# Interface mutations in a nanobody designed against primosomal replication protein N

The target is primosomal replication protein N from Pelistega, and the sequence used may be one domain of it. The site spans strand and loop residues and a neighboring helix, offering both hydrophobic and polar surface.

Target sequence: MNQLNLRARVIEVKPLRFTPAGIPVQELLLEHCGESLEAGYTRKVEFTVLAVAIGEIAQQVQQVALGTEITIQGFLSSSRKNSSKLVLHIQSAQFARQVPSKVLV

Starting nanobody (VHH): EVQLVESGGGQVETGGSLRLSCQASGSTSSIRLMAWFRQRPGKEREFVATIWILTGTLTYGSSVKGRFTISRDNAKSTVYLQMNSLKPEDTAVYYCYAFMPKSVSWGQGTQVTVSS

Modelled complex:
């Protein structure tokens, strides 16, 4: 099982690119700031992570505004073979606290 | 099951303009993105401009931004590329492209030649 649910803020939207097979790829840099319960105590958790949307899902995150809060369902994979650097692969996304129908649909 | 037919290529002098057209046919309701790619002599195929069908969002390659404009006629399943301020380095075969959930389609290509 490799499934992740993350609420984060978009801090960078990289230019749209295409794989050699012609598949659209949208990369984002995300910032998470939250709290988690660990060993009975609440701790602050902050990090940045590179996220990628490949194929049709790229449309949903294409040109999303910087600072937008987003809730992501996806999985983690390495950035390259034998790398400890991880990339979040977006499978679905919802825009938190944004109610304009154009953004969420 | 989507077929793409390009038209509008040809020769033009430096600084000139051309307008390419791409007519899509077949299962066109499945198309999510349409785009123009080009292949310059001795180079790999590169994207030029894209349009996402649902949102109308446009993207341009850095070498053509400000000079080229992609547009679409939704009623006719037709995509256009307006190419202004053409340069010799824009000489290439231009391909229409469609992305669907489980497939891609390429047109046959149309030659654009920009003379000095």
């Amino acid at each position: 099982m490799n499934q992740l649910n993350l609420r984060a803020r978009v801090i960078e939207v990289k230019p749209l690119r295409f794989t050699p097979a012609g598949i659209p790829v949208q990369e984002l840099l995300l910032e998470h700031c939250g709290e988690s319960l660990e060993a009975g105590y609440t701790r602050k958790v902050e990090f940045t992570v590179l996220a990628v949307a490949i194929g049709e899902i790229a449309q949903q995150v294409q040109q999303v505004a910087l600072g937008t809060e987003i809730t992501i369902q996806g999985f983690l994979s390495s950035s390259r073979k034998n790398s400890s650097k991880l990339v979040l692969h977006i499978q679905s996304a919802q825009f938190a606290r944004q109610v304009p129908s154009k953004v969420l649909v | 099951e989507v077929q793409l037919v390009e038209s509008g290529g040809g020769q033009v002098e430096t600084g000139g303009s051309l307008r390419l057209s791409c007519q899509a046919s077949g299962s066109t309701s499945s198309i999510r993105l349409m785009a123009w790619f080009r292949q310059r002599p001795g180079k790999e195929r590169e994207f030029v401009a894209t349009i996402w069908i649902l949102t109308g969002t446009l993207t341009y390659g850095s070498s053509v931004k400000g000079r080229f404009t992609i547009s679409r006629d939704n009623a006719k399943s037709t995509v256009y590329l307006q190419m202004n301020s053409l340069k010799p380095e824009d000489t290439a075969v231009y391909y229409c492209y469609a992305f669907m959930p489980k497939s891609v389609s390429w047109g046959q290509g149309t030659q654009v030649t920009v003379s000095s």

All structures and binding outcomes here come from computation, and none has been tested experimentally. Numbering runs sequentially along each chain and follows no antibody scheme. Each design mutates the reference, meaning the best nanobody so far, in its complementarity-determining regions (CDRs).

## Design 1: p.Thr57Gln

Thr57 in CDR2 rests against target Gln62. Replacing it with glutamine leaves predicted affinity about level, so the starting design remains the reference. Gln57 hydrogen bonds to the backbone of target Gln62 and to target Gln63, and packs against both. The cost of desolvating and ordering a longer polar side chain may cancel these additions.

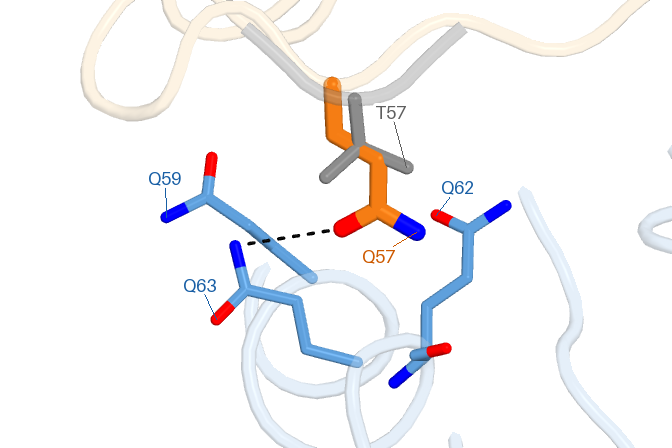
The p.Thr57Gln site, with the old side chain in gray, the new one in orange, and target Gln59, Gln62 and Gln63 in blue. These views use one predicted model apiece and draw its polar contacts as dashes; a bond that most other predictions lack is treated as absent in the text.

## Design 2: p.Leu33Met

Leu33 in CDR1 contacts target Phe18. The methionine variant is predicted to perform far better than the reference and takes its place. Met33 keeps that contact and also reaches target Pro24, while binder Tyr97 gains contact with target Phe18. A flexible, unbranched side chain probably fits this hydrophobic patch more closely.

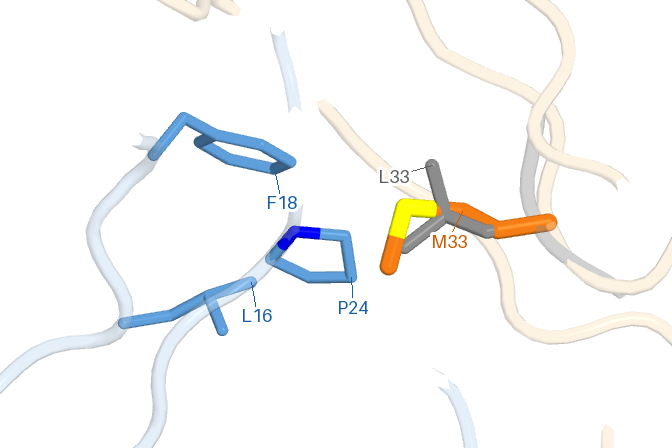
The p.Leu33Met site with target Leu16, Phe18 and Pro24.

## Design 3: p.Phe99Gly

Phe99 in CDR3 lies against target Pro24, Gly55 and Glu56. Mutation to glycine makes the modelled interaction far weaker and is not kept. The variant has no reliable binding pose from which to read contacts. Removing the ring likely empties a central part of the interface and loosens the loop.

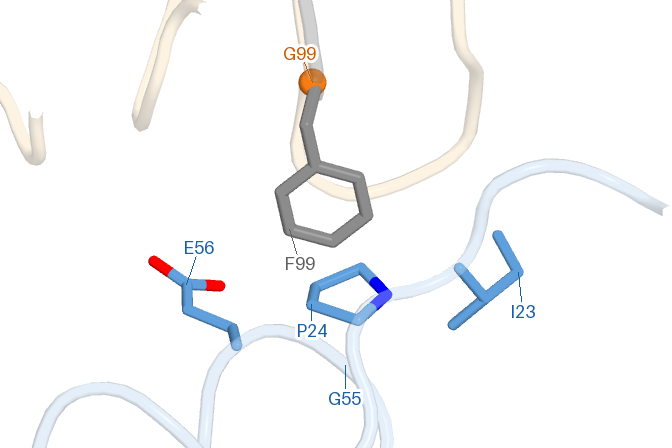
The p.Phe99Gly variant overlaid on the reference pose, with target Ile23, Pro24, Gly55 and Glu56.

## Design 4: p.Val104Thr

Val104 in CDR3 grazes target Ala21, Gly22 and Ile23. Threonine brings a loss of predicted affinity, so valine stays. Thr104 remains in marginal contact with target Ala21 and Ile23. Elsewhere, binder Leu58 loses its backbone hydrogen bond to target Gln63, and binder Tyr97 leaves target Phe18. A hydroxyl may suit this nonpolar edge poorly, although such light contacts explain little.

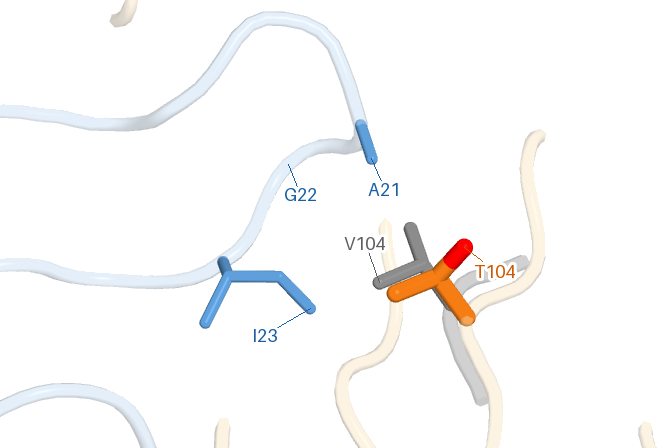
The p.Val104Thr site with target Ala21, Gly22 and Ile23.

## Design 5: p.Arg32Lys/p.Leu54Val

Arg32 in CDR1 forms a salt bridge with target Glu56, and Leu54 in CDR2 brushes target Gln59. The variant is predicted to perform on par with the reference, which stands. Lys32 preserves the salt bridge and packing, and Val54 is as peripheral as leucine. Either positive side chain appears able to partner the glutamate.

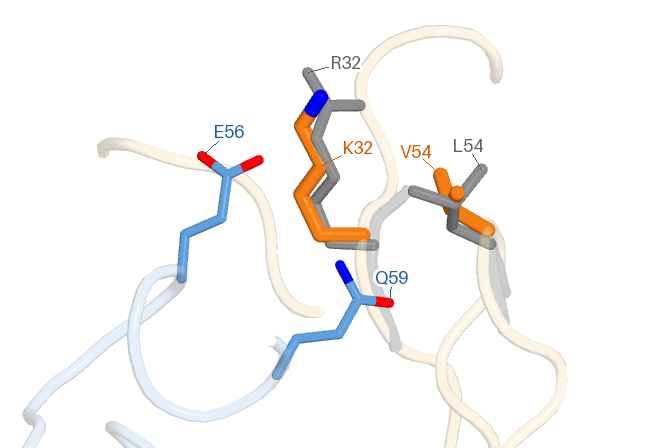
The p.Arg32Lys/p.Leu54Val sites with target Glu56 and Gln59.

## Design 6: p.Leu58Thr/p.Thr59Tyr

In CDR2, the Leu58 backbone hydrogen bonds to target Gln63, while Thr59 touches target Leu16 and hydrogen bonds to target Gln62. Together the mutations make the computed interaction far weaker, and both are dropped.

Thr58 has no persistent contact. Tyr59 meets target Pro15 and Leu16 and bonds to the latter's backbone, but the bond to target Gln62 is gone. Binder Thr55, Thr57 and Tyr97 also lose packing. The bulky ring may displace CDR2, though the two effects are not separated.

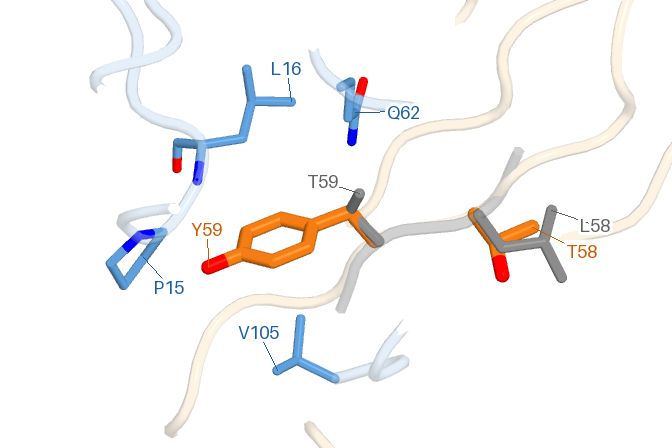
The p.Leu58Thr/p.Thr59Tyr sites with target Pro15, Leu16, Gln62 and Val105.

## Design 7: p.Leu54Tyr/p.Tyr97Gly

Leu54 in CDR2 only skims target Gln59, whereas Tyr97 in CDR3 contacts target Phe18 and Gly22 and hydrogen bonds to the latter's backbone. The pair causes a large loss of predicted affinity and is not kept. The model cannot place this variant with confidence. Loss of the Tyr97 side chain is a plausible cause, but added bulk at position 54 may contribute.

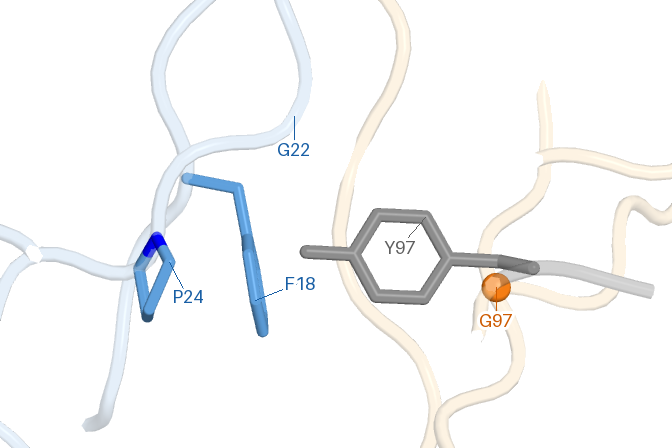
The p.Tyr97Gly site with target Phe18, Gly22 and Pro24.

## Design 8: p.Phe99Tyr/p.Val104Tyr

In CDR3, Phe99 covers target Pro24, Gly55 and Glu56, and Val104 lightly touches target Ala21 through Ile23. The double tyrosine variant is predicted to perform far worse than the reference and is set aside.

Tyr99 adds contact with target Ile23 and a hydrogen bond to the target Glu56 backbone. Tyr104 rests on target Ala21, whose backbone now bonds to binder Tyr97. However, binder Thr55, Leu58 and Tyr97 lose their respective contacts with target Gln59, Gln63 and Phe18. The larger side chains may gain local contacts at the expense of overall fit.

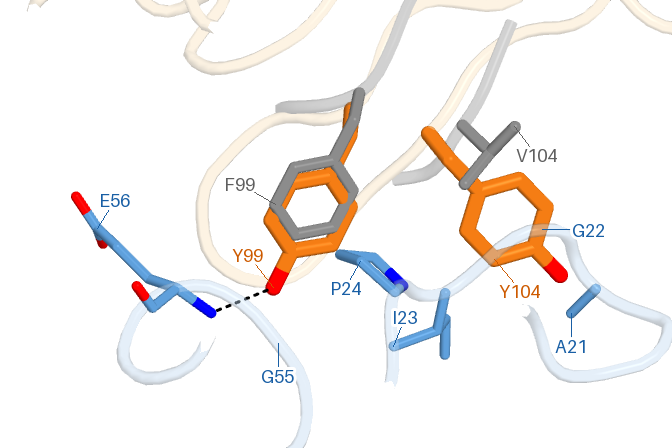
The p.Phe99Tyr/p.Val104Tyr sites with target Ala21, Ile23, Pro24, Gly55 and Glu56.

## Design 9: p.Thr57Ser/p.Phe99Met

Thr57 in CDR2 sits against target Gln62 and Gln63, and Phe99 in CDR3 against target Pro24, Gly55 and Glu56. These mutations weaken the predicted interaction, leaving the reference unchanged. Ser57 scarcely reaches the glutamines, Met99 keeps the ring's partners, and binder Tyr97 loses target Phe18. Methionine may pack less well than a flat ring, though serine could share responsibility.

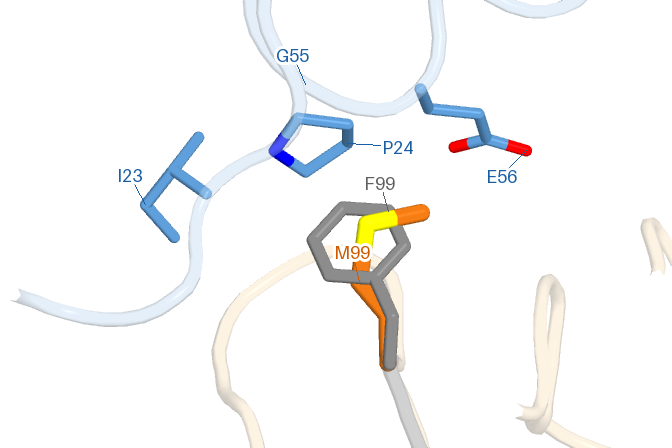
The p.Phe99Met site with target Ile23, Pro24, Gly55 and Glu56.

## Design 10: p.Phe99Trp

Here Phe99, which contacts target Pro24, Gly55 and Glu56, alone becomes tryptophan. Predicted affinity falls sharply, and phenylalanine stays. Trp99 touches the same residues, but binder Leu58 loses its backbone bond to target Gln63. The contacts hardly account for so large a drop; the bigger ring may alter how the nanobody seats.

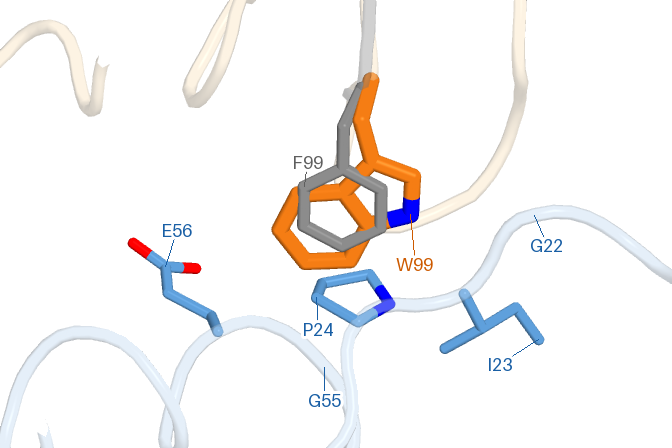
The p.Phe99Trp site with target Gly22, Ile23, Pro24, Gly55 and Glu56.

## Design 11: p.Thr59Leu

Thr59 in CDR2 combines packing against target Leu16 with a hydrogen bond to target Gln62. The leucine variant is expected to perform far worse than the reference and is discarded. Leu59 retains the packing, but its side chain cannot form the bond. Tyr59 also loses this bond in design 6, suggesting that a small side chain with a well-placed hydroxyl matters here.

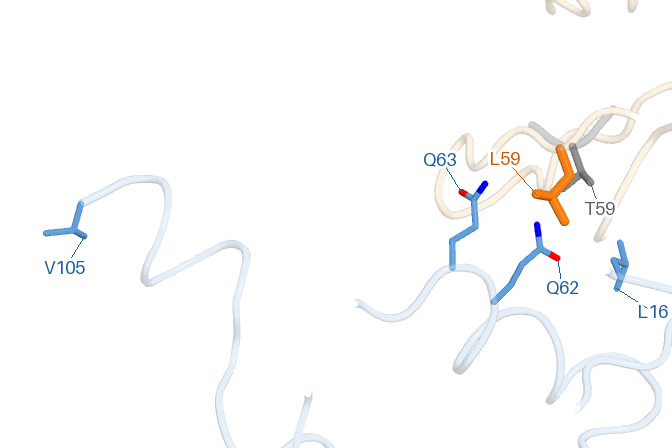
The p.Thr59Leu site with target Leu16, Gln62, Gln63 and Val105.

## Design 12: p.Met33Trp/p.Val104Asn

Met33 in CDR1 contacts target Phe18 and Pro24, while Val104 in CDR3 skirts target Ala21 through Ile23. The two mutations make the modelled interaction far weaker, and neither is retained. No dependable pose emerges. Tryptophan may overfill the space that methionine occupies, and asparagine may be too polar for position 104, as threonine seems to be.

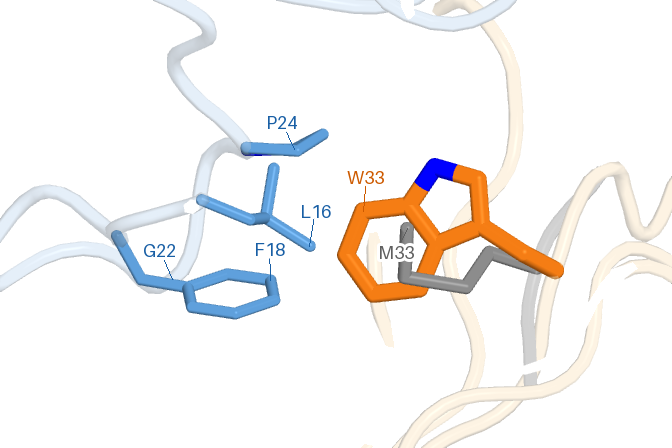
The p.Met33Trp site overlaid on the reference pose, with target Leu16, Phe18, Gly22 and Pro24.

## Design 13: p.Arg32Lys/p.Phe99Trp

Arg32 in CDR1 pairs with target Glu56, which Phe99 in CDR3 also touches along with target Pro24 and Gly55. The variant loses predicted affinity, so the reference holds. Lys32 and Trp99 preserve those contacts, but binder Tyr97 no longer packs against target Gly22. Tryptophan again seems a poor fit, although the contacts do not explain why the loss is milder than in design 10.

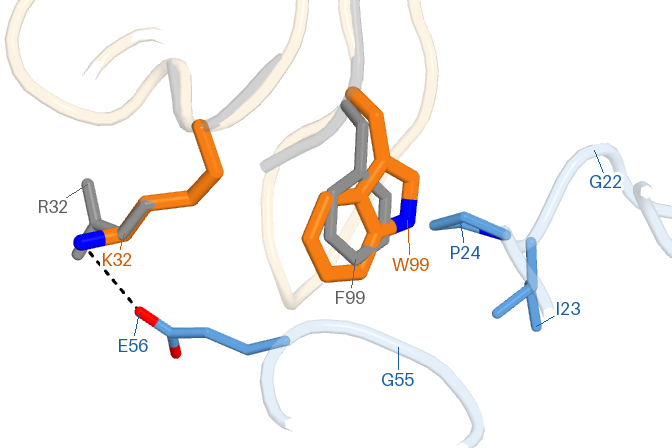
The p.Arg32Lys/p.Phe99Trp sites with target Gly22, Ile23, Pro24, Gly55 and Glu56.

## Design 14: p.Thr57Ser/p.Leu58Ile

In CDR2, Thr57 contacts target Gln62 and Gln63, and the Leu58 backbone bonds to the latter. This variant is predicted to perform about as well as the reference and does not replace it. Ser57 only grazes target Gln62 and Ile58 makes no lasting contact, while binder Leu54 gains a backbone hydrogen bond to target Gln59. That bond may offset the lost contacts.

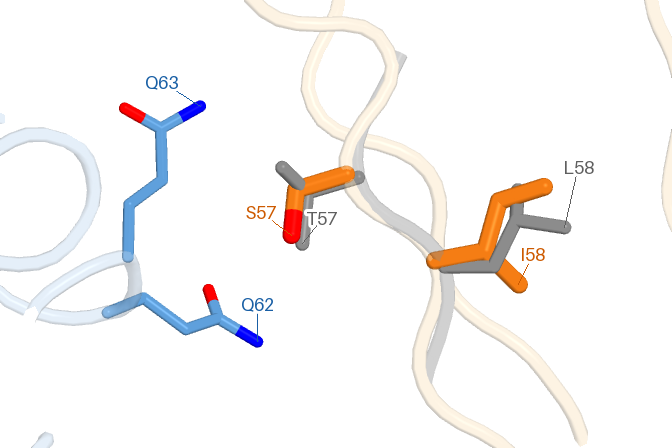
The p.Thr57Ser/p.Leu58Ile sites with target Gln62 and Gln63.

## Design 15: p.Leu58Ile/p.Pro101Gly

Leu58 in CDR2 bonds through its backbone to target Gln63, and Pro101 in CDR3 just reaches target Glu56. The mutations strengthen the predicted interaction, and both join Met33 in the new reference.

Ile58 and Gly101 make only glancing contact with those same partners, while binder Val104 now packs against target Gly22. Direct contacts at the mutated positions do not explain the gain. Glycine may let CDR3 settle closer, which would fit the lack of gain with Ile58 in design 14, but neither mutation is tested alone.

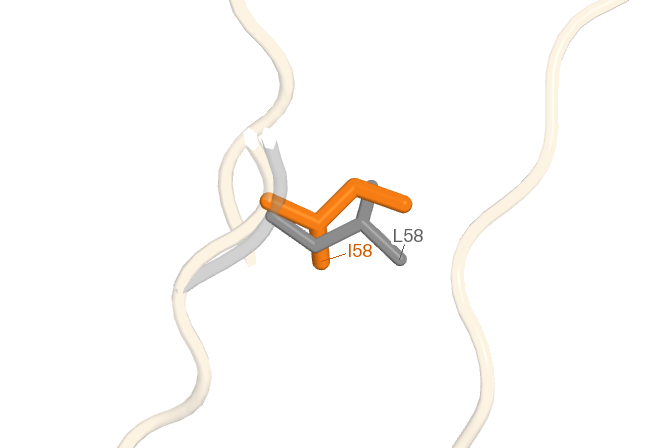
The p.Leu58Ile site, with no target residue near enough to be drawn.

## Design 16: p.Thr50Ile/p.Tyr97Ser

Thr50 in CDR2 touches target Phe18, and Tyr97 in CDR3 lies on target Gly22 and bonds to its backbone. The result is a large loss of predicted affinity, and the pair is dropped.

Ile50 adds contact with target Leu16, but Ser97 has no stable partner. Binder Val104 gains target Ile23 and binder Trp106 bonds to the target Ala21 backbone, while binder Trp52 and Thr55 lose packing against target Glu56 and Gln59, respectively. This suggests a shift away from the helix, which either mutation could drive.

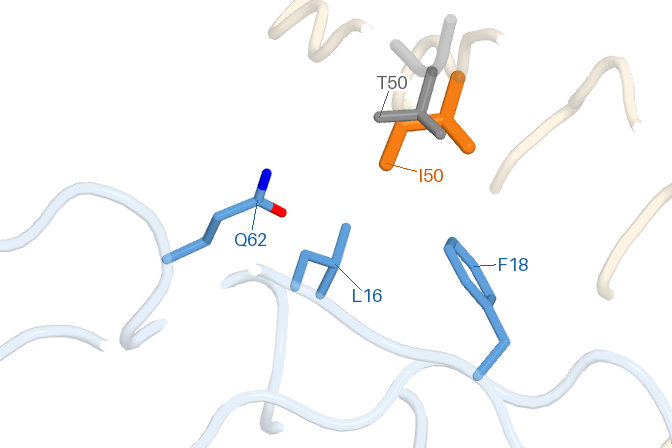
The p.Thr50Ile site with target Leu16, Phe18 and Gln62.

## Design 17: p.Leu54Glu/p.Tyr97Asp

The Leu54 backbone in CDR2 hydrogen bonds to target Gln59, and Tyr97 in CDR3 engages target Gly22. The doubly acidic variant is predicted to perform far worse than the reference and is not kept. Its position on the target is uncertain. Besides removing a ring, the mutations add charges that may be costly to bury at a site that includes target Glu56.

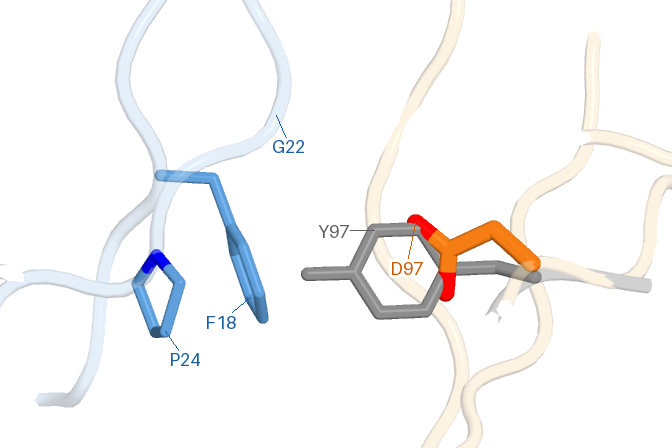
The p.Tyr97Asp site overlaid on the reference pose, with target Phe18, Gly22 and Pro24.

## Design 18: p.Tyr97Ile/p.Phe99Leu

In CDR3, Tyr97 packs and hydrogen bonds at target Gly22, while Phe99 spans target Ile23, Pro24, Gly55 and Glu56. The aliphatic replacements weaken the computed interaction, so both rings stay.

Ile97 touches target Gly22 without the bond, and Leu99 keeps only target Pro24. Binder Val104 gains target Ile23, and binder Trp106 packs and hydrogen bonds at target Ala21. The replacements probably preserve some hydrophobic contact but lack the reach of the rings.

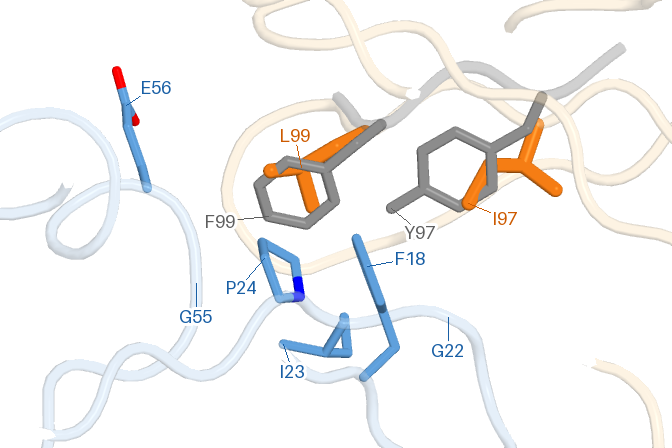
The p.Tyr97Ile/p.Phe99Leu sites with target Phe18, Gly22, Ile23, Pro24, Gly55 and Glu56.

## Design 19: p.Ile53Leu

Ile53 in CDR2 makes marginal contact with target Gln59. Leucine gives roughly equal predicted affinity, and the reference stands. Leu53 touches the same residue just as lightly, so exchanging isomers at this peripheral position probably changes little.

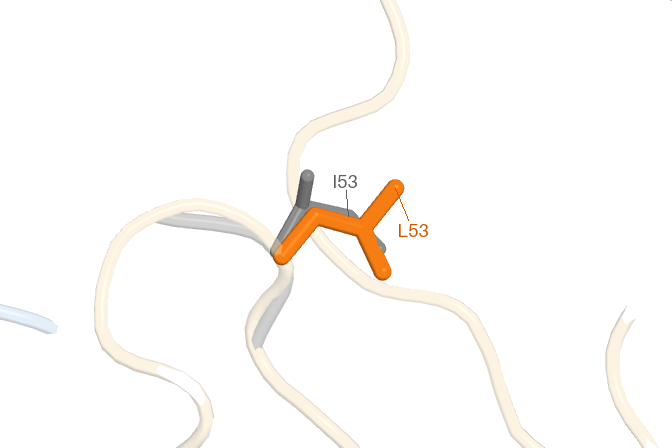
The p.Ile53Leu site, with no target residue close enough to be shown.

## The resulting nanobody

The best design overall is design 15, carrying p.Leu33Met/p.Leu58Ile/p.Pro101Gly. It is predicted to bind far better than the starting nanobody, and its interface is modelled with moderate confidence.

Final sequence: EVQLVESGGGQVETGGSLRLSCQASGSTSSIRMMAWFRQRPGKEREFVATIWILTGTITYGSSVKGRFTISRDNAKSTVYLQMNSLKPEDTAVYYCYAFMGKSVSWGQGTQVTVSS

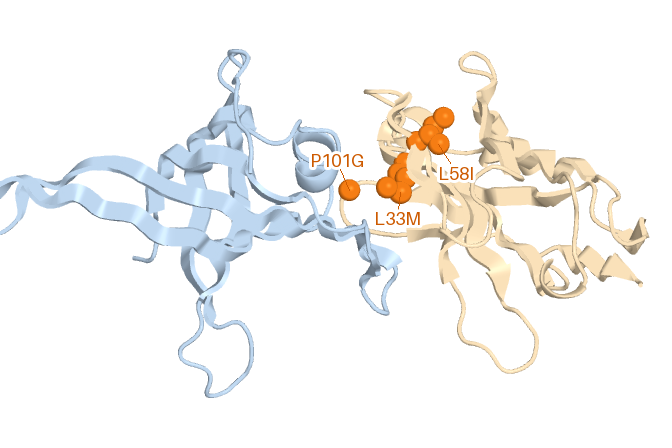
The whole final complex, with the target in pale blue, the binder in pale orange, and side chains that differ from the start as orange spheres.

## What the predictions favor against this target

The predictions favor close hydrophobic packing around target Phe18 and Pro24. Flexible methionine at binder position 33 gives the only gain traced to a single mutation. Binder Phe37, Phe47 and Thr50 also meet target Phe18, and binder Trp52 spans target Pro24 and the helix, though none of these is varied alone.

In CDR3, the models prefer tyrosine at 97, bonded to the target Gly22 backbone, and phenylalanine at 99, where both removing and enlarging the ring are costly. Small, nonpolar valine suits position 104, and Gly101 is favored in combination with Ile58 in CDR2.

On the polar side, the favored binder has threonine at 59 to hydrogen bond with target Gln62, and arginine or lysine at 32 beside target Glu56. Binder positions 53, 54 and 57 tolerate modest changes. The predictions argue against bulky residues at 59, polar ones at 104 and replacement of either Tyr97 or Phe99, with the caveat that much of this evidence comes from paired mutations. Extra hydrogen bonds alone do not ensure higher predicted affinity.